Tuning a minibinder against a Pseudomonas DUF3077 protein

The target is a DUF3077 domain-containing protein from Pseudomonas.

Target sequence: MSFDDSEPVDNANHVAVLQVELATTLLRREWKKVLQAIERAPNQKMLVHTASVAHGFALGLLAGEIITTRGYQAMTALISKAELMMHAELSSKSK

Starting binder, a helical 90-residue design: SFFEEFLEEIEDEDEKKILFSYYHNGDVGGRLQGFLILIRLGTPKAAKNIRKLLKKLDEIFKENPDNYKKAYEKFEELIEEVIEKAAEKE

The predicted pose of the binder on its target:
């Protein structure tokens, strides 16, 4: 299966969920930063690290009751998409 | 766990294996760093909940000083319990 075969409707739904659940500008900014760090990972080791940070962030929001389970699933979907895209990109460059 | 339930929605088996590997073999320090960002960002209620969980995490690491993976697995079980209780309130 190709990573370019994206799920644009599902991604738009996830983004919409988070626009509602992330109520403050600070939360939205921090979410964008952790997601962007994945997309900017220079190698596989940093991809593992930045993805781990993003997962911890999402889990902390859920545990802190800042987001619902729906928000957590939306974050996980977006994190996972970024991980898969960068895994493929970094793998092609390193080989 | 909620992440494992998410994986059941992924149809591509190769993608599932990649995501499973990143989640389960991920940097424990990174996950904790992401969790701790929220102490500075949370409301007073969220900060109180997060501080309670950090105390339990400290206990888990003290009980498993030579096995961070096992300590992290126990921490995830604790988080799932918190999440399940929150879902019951919905």

The site is mostly helical. It centers on the target's Gly56, Gly60 and Gly64, flanked by hydrophobic Phe57, Leu59, Leu61 and Leu62, with Ser52 toward one end and Glu65 toward the other. Every structure and outcome here is computed, and none has been confirmed by experiment. Each design makes substitutions in the current lead, initially the starting binder.

Does F35I+N49R improve binding over the current lead? Prediction: yes, and it becomes the lead. Binder Ile35 contacts target Gly56, where phenylalanine lay against Gly60. Asn49 only grazed the target, but Arg49 reaches Ala63 and Gly64 and forms a salt bridge with Glu65, replacing that of binder Lys45. Either substitution could be responsible.

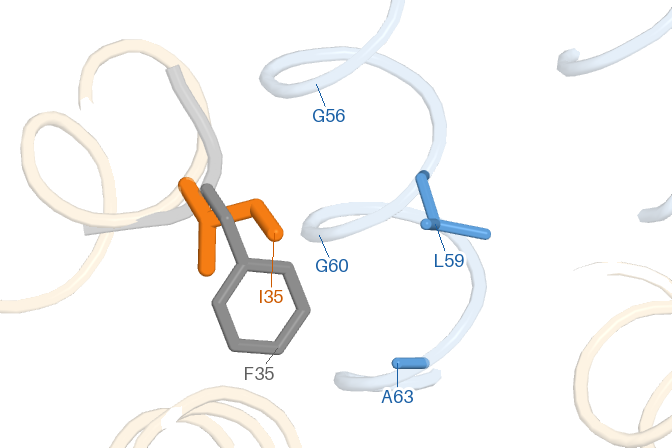
F35I near Gly56 and Gly60, with the old side chain gray, the new one orange and target residues blue. Throughout, dashed lines are the polar contacts of just the one model drawn; the description keeps to bonds found in a majority of the models.

Would I regret ordering I18H? Prediction: probably, as binding weakens. Binder Ile18 rests against target Leu84 and His87, while the more polar histidine finds no lasting partner. A hydrophobic contact seems to be the loss.

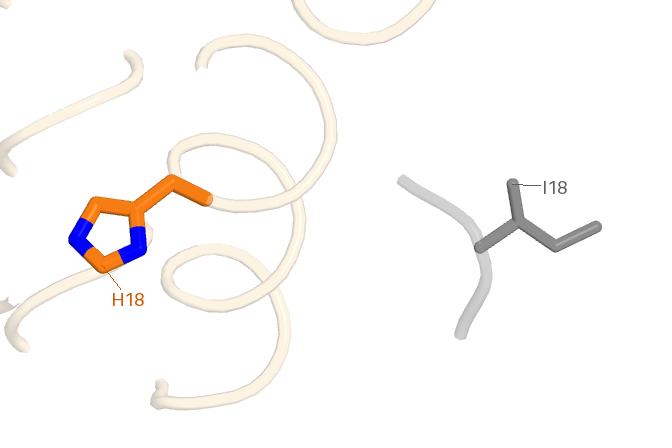
I18H, with the old binder laid onto the new pose and no target residue close enough to draw.

Is I37L+E90Q tolerated without loss of affinity? Prediction: no, affinity falls sharply. The binder cannot be placed reliably. In the lead, Ile37 meets target Glu30 and Phe57, and Glu90 hydrogen-bonds to target Thr69. Both swaps look mild, but one alters branching and the other removes a charge.

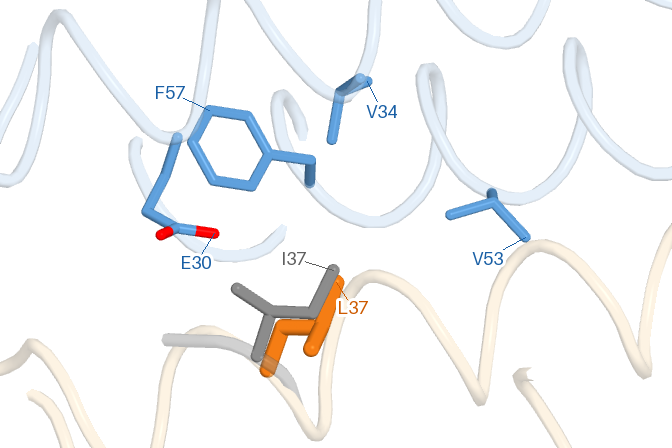
I37L beside target Glu30 and Phe57.

Is R31E worth making? Prediction: probably not, as binding drops steeply. Binder Arg31 lies against target Ser52 and Gly56, and with glutamate the binding mode becomes uncertain. The arginine has no salt bridge to the target, so these contacts do not explain the size of the drop.

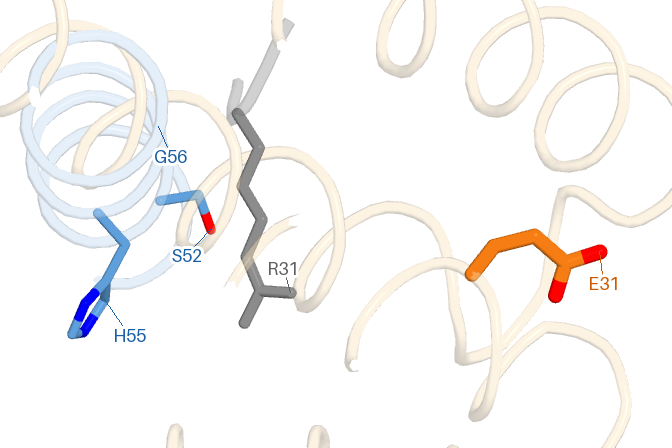
R31E laid onto the earlier design's pose, near target Ser52, His55 and Gly56.

Imagine the lead with I18M+Y23D+L41W. How would its affinity compare? Prediction: lower. Binder position 18 loses target Leu84 and His87, and position 23 loses His55. Trp41 keeps target Leu26 but misses Leu27 and Glu30, so extra bulk buys no extra reach. A new hydrogen bond from binder Asp27 to target Ser52 apparently cannot compensate.

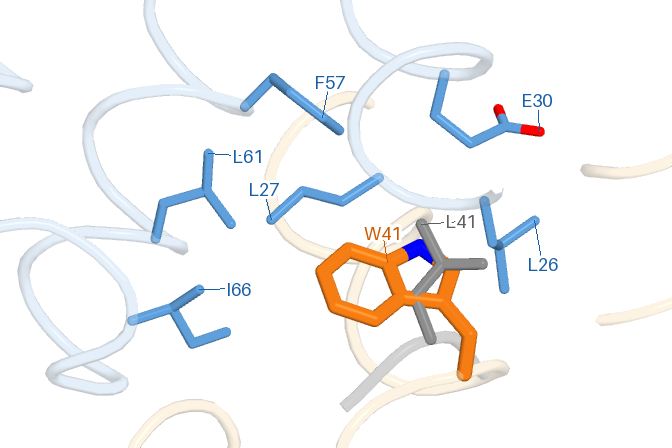
L41W near target Leu26, Leu27 and Glu30.

Does I37F+V82I+E90D bind better than the current lead? Prediction: no, far worse. No trustworthy complex emerges. The design enlarges binder Ile37, beside target Phe57, and Val82, against target Leu59, Leu62 and Ala63. It also shortens the side chain that reaches target Thr69. Crowding or lost reach could be to blame.

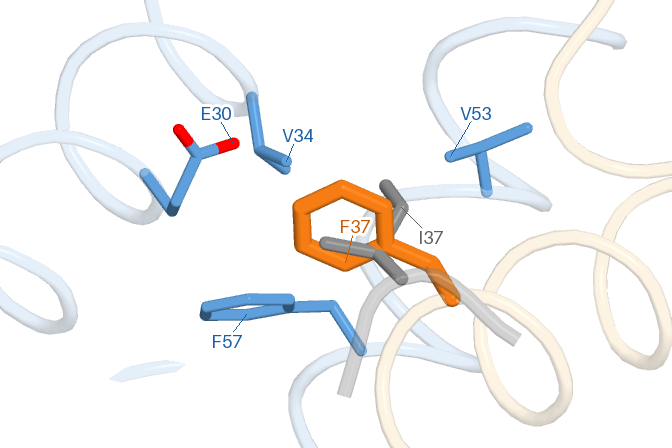
I37F beside target Glu30 and Phe57.

Is G34E an order I would regret? Prediction: probably, with a large loss of binding. Binder Gly34 just skims target Val53, Gly56 and Phe57, and the glutamate version has no convincing placement. Glycine likely lets the helices approach closely, leaving little room for a charged side chain.

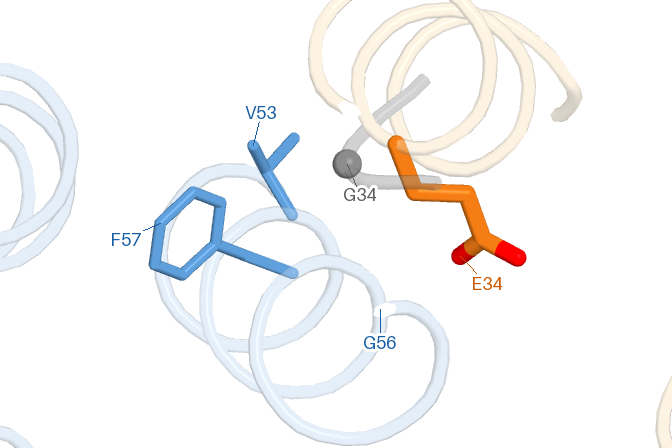
G34E facing target Val53, Gly56 and Phe57.

Can the binder take A86L and keep its affinity? Prediction: no, affinity falls a long way. Binder Ala86 sits against target Leu62, and leucine leaves the docking unresolved. Hydrophobic chemistry suits that neighbor, so size is the likely problem.

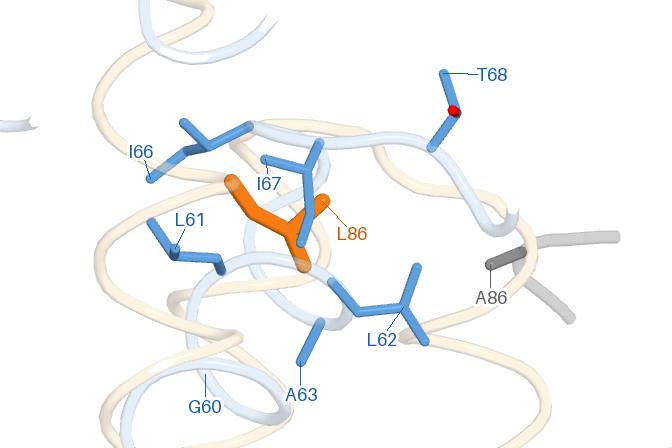
A86L laid onto the earlier design's pose, near target Leu62 and Ala63.

What about I18R+L53I: worth it? Prediction: probably not, as binding is much weaker. Binder Arg18 gives up target Leu84 and His87, as histidine and methionine did. Ile53 keeps target Ala63 but loses Leu59, perhaps because branching nearer the backbone changes its reach.

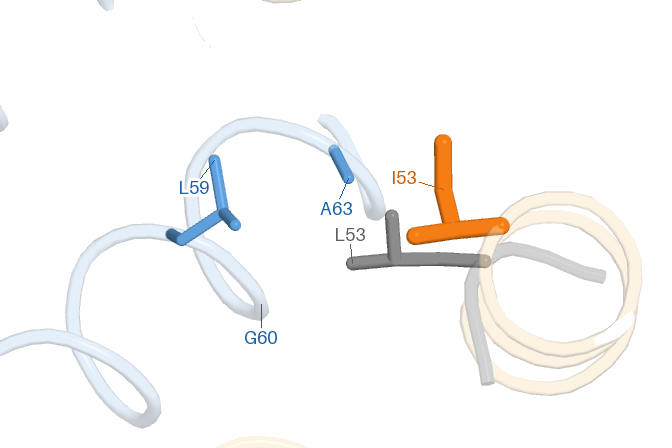
L53I near target Leu59 and Ala63.

Suppose the only difference is Y22F+G34D+A87H. Where does affinity land? Prediction: far lower. The model cannot settle on a complex. Binder Tyr22 loses the hydroxyl available for its hydrogen bonds with target Gln44 and His87, and binder Ala87 grows beside target Thr69. Asp34 again puts an acid in place of glycine, which may be enough by itself.

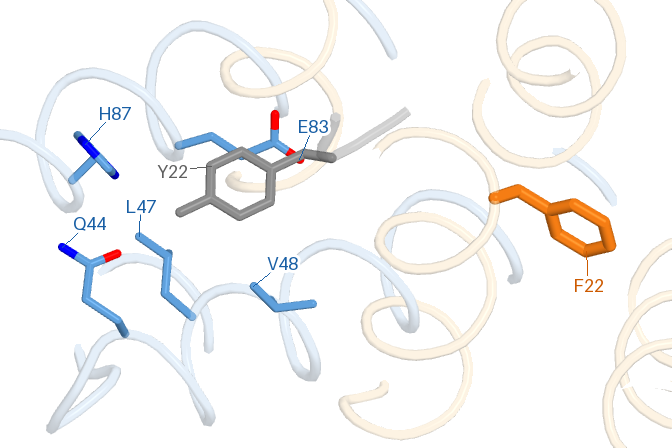
Y22F laid onto the earlier design's pose, near target Gln44, Leu47 and His87.

Compared with the current lead, does L38V improve binding? Prediction: yes, greatly, and it is carried forward. Binder Val38 touches the same target residues as leucine: Phe57, Gly60 and Leu61. Elsewhere, binder Leu41 gains target Phe57, binder Asp27 hydrogen-bonds to target Ser52, and binder Arg49 to the backbone of target Gly64. The shorter side chain plausibly lets the helices seat more snugly.

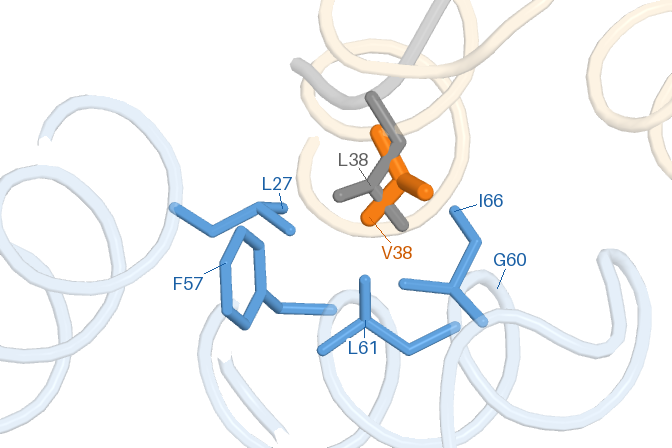
L38V against target Phe57, Gly60 and Leu61.

Would ordering G30P+I50K be a mistake? Prediction: probably, since binding gets much worse. No dependable arrangement is found. Binder Gly30 brushes target His49, Ser52 and Val53, and proline can distort its helix. Binder Ile50 covers target Gly60 and Gly64, where lysine would likely bury a charge.

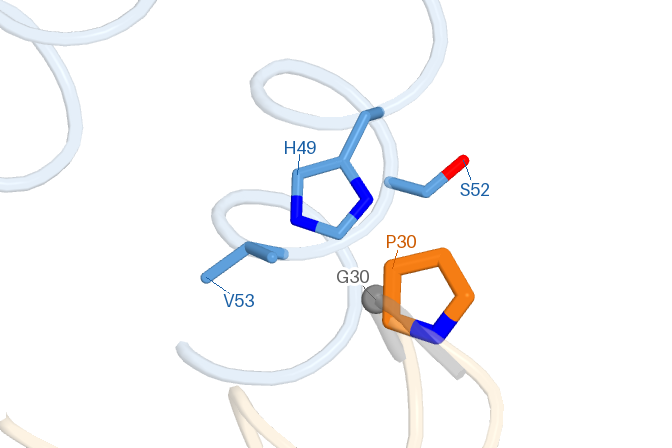
G30P near target His49, Ser52 and Val53.

Is R31K+E90V tolerated with affinity intact? Prediction: no, affinity declines. Binder Lys31 still meets target Ser52, but Val90 lets go of target Thr68 and Thr69, having no side-chain group for hydrogen bonding. That is the more obvious suspect, though contacts also change elsewhere, including gains at target Leu59.

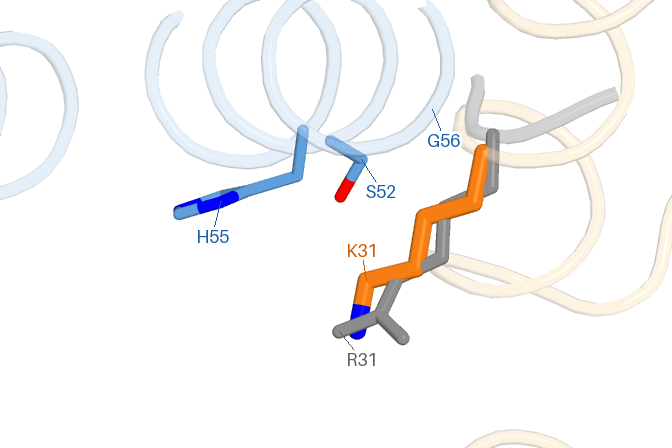
R31K near target Ser52, His55 and Gly56.

Is D12N+E15V+R31E worth a try? Prediction: probably not, as binding falls. Binder positions 12 and 15 have no stable hold on the target before or after. Glu31 keeps target Ser52 this time, although binder Asp27 loses its hydrogen bond there, possibly because the nearby acids repel.

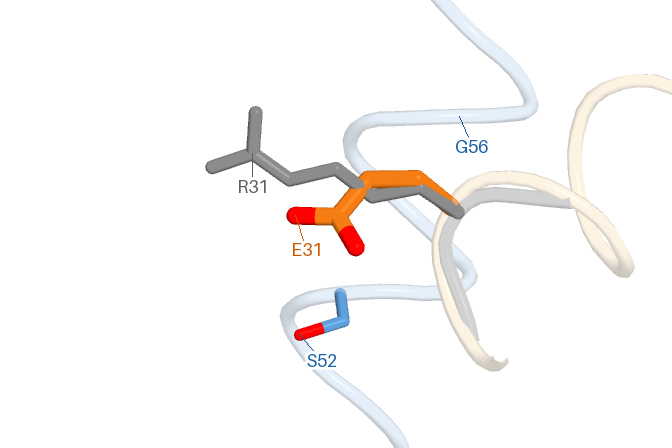
R31E near target Ser52 and Gly56.

Picture the lead with L53T+I79L+I83L. How does affinity compare? Prediction: much lower. Binder Leu53 contacts target Leu59 and Ala63, Ile79 meets Leu59, and Ile83 meets Leu62 and Tyr72. None of the replacements holds on, and the binder shifts. This hydrophobic patch appears sensitive to shape or polarity, though no substitution is isolated.

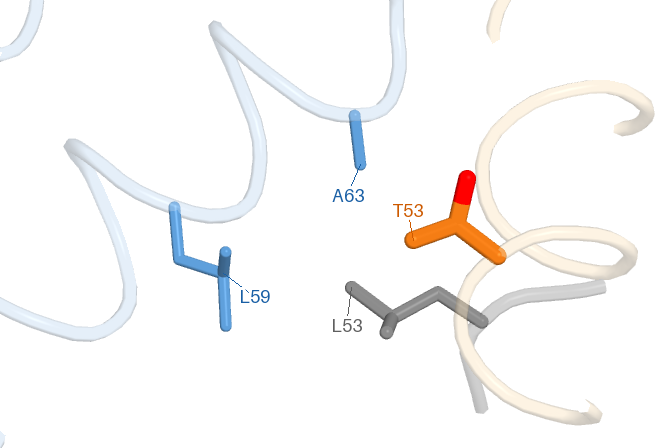
L53T near target Leu59 and Ala63.

Does I35V bind more tightly than the current lead? Prediction: no, far more weakly. Binder Val35 keeps target Gly56, adds a backbone hydrogen bond to it and touches Gly60, while binder Phe75 loses target Leu59. The contacts alone hardly explain so large a loss; valine may leave space underfilled.

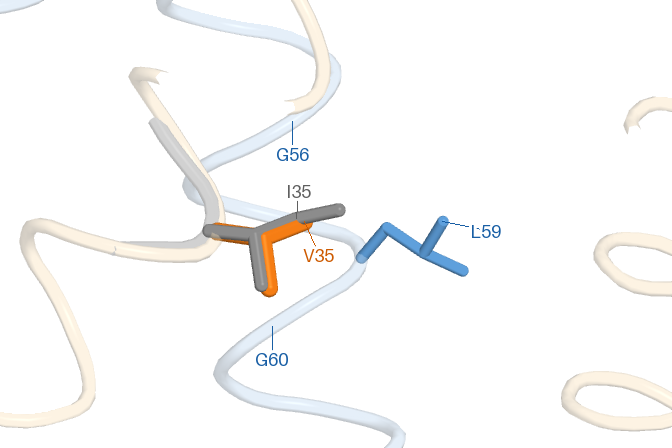
I35V near target Gly56, Leu59 and Gly60.

Would I regret ordering R31E+I35M+L41I? Prediction: no, binding improves, and this becomes the lead. Binder Met35 extends from target Gly56 to Leu59, and Glu31 touches Gly56 as well as Ser52. Ile41 retains target Leu26 and Glu30 but drops Leu27 and Phe57, and the hydrogen bonds gained with L38V disappear. Methionine's reach is an appealing explanation, but it is never tested alone. Given its earlier results, R31E may simply be tolerated here.

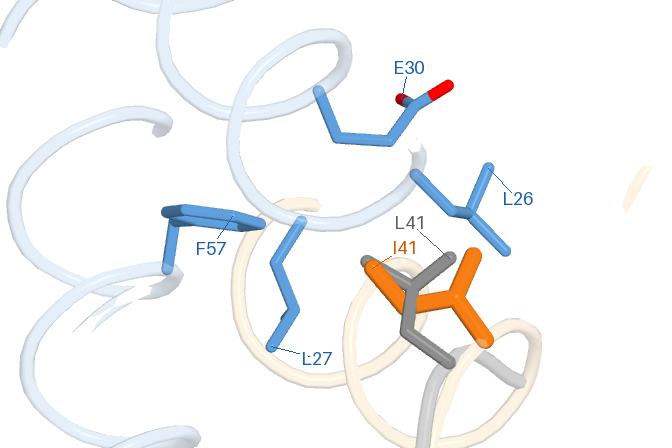
L41I near target Leu26, Leu27, Glu30 and Phe57.

That design is the best overall, with a confidently modelled interface and far better predicted binding than the start. It carries R31E+F35M+L38V+L41I+N49R.

Final sequence: SFFEEFLEEIEDEDEKKILFSYYHNGDVGGELQGMLIVIRIGTPKAAKRIRKLLKKLDEIFKENPDNYKKAYEKFEELIEEVIEKAAEKE

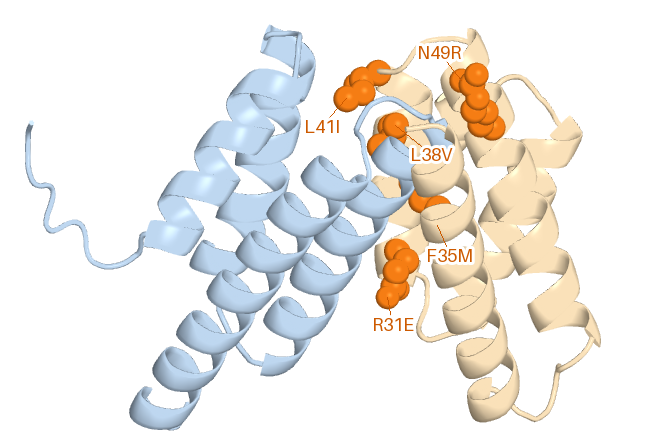
The final complex, with the target pale blue, the binder pale orange and side chains that differ from the start as orange spheres.

So what does this target want? The predictions favor a close hydrophobic fit over its glycine-rich helix. On the binder, that means compact Val38 against target Phe57, Gly60 and Leu61, isoleucine or methionine at 35 over target Gly56, and Ile50 over target Gly60 and Gly64. Binder Leu53, Ile79, Val82 and Ile83 cover the patch around target Leu59 and Leu62, while aliphatic residues at 37 and 41 meet target Phe57 and Leu26. At the polar edge, the favored designs pair binder Arg49 with target Glu65, and binder Glu90 with target Thr69.

The predictions argue against an acid at binder Gly34, extra bulk at Ala86, valine at 35 and the replacements tried for Ile18. Proline at 30, lysine at 50 and changes to Glu90 are also suspect, though only tested in combination. Position 31 seems to depend on its surroundings, and throughout the interface even a swap between similar hydrophobic side chains deserves its own check.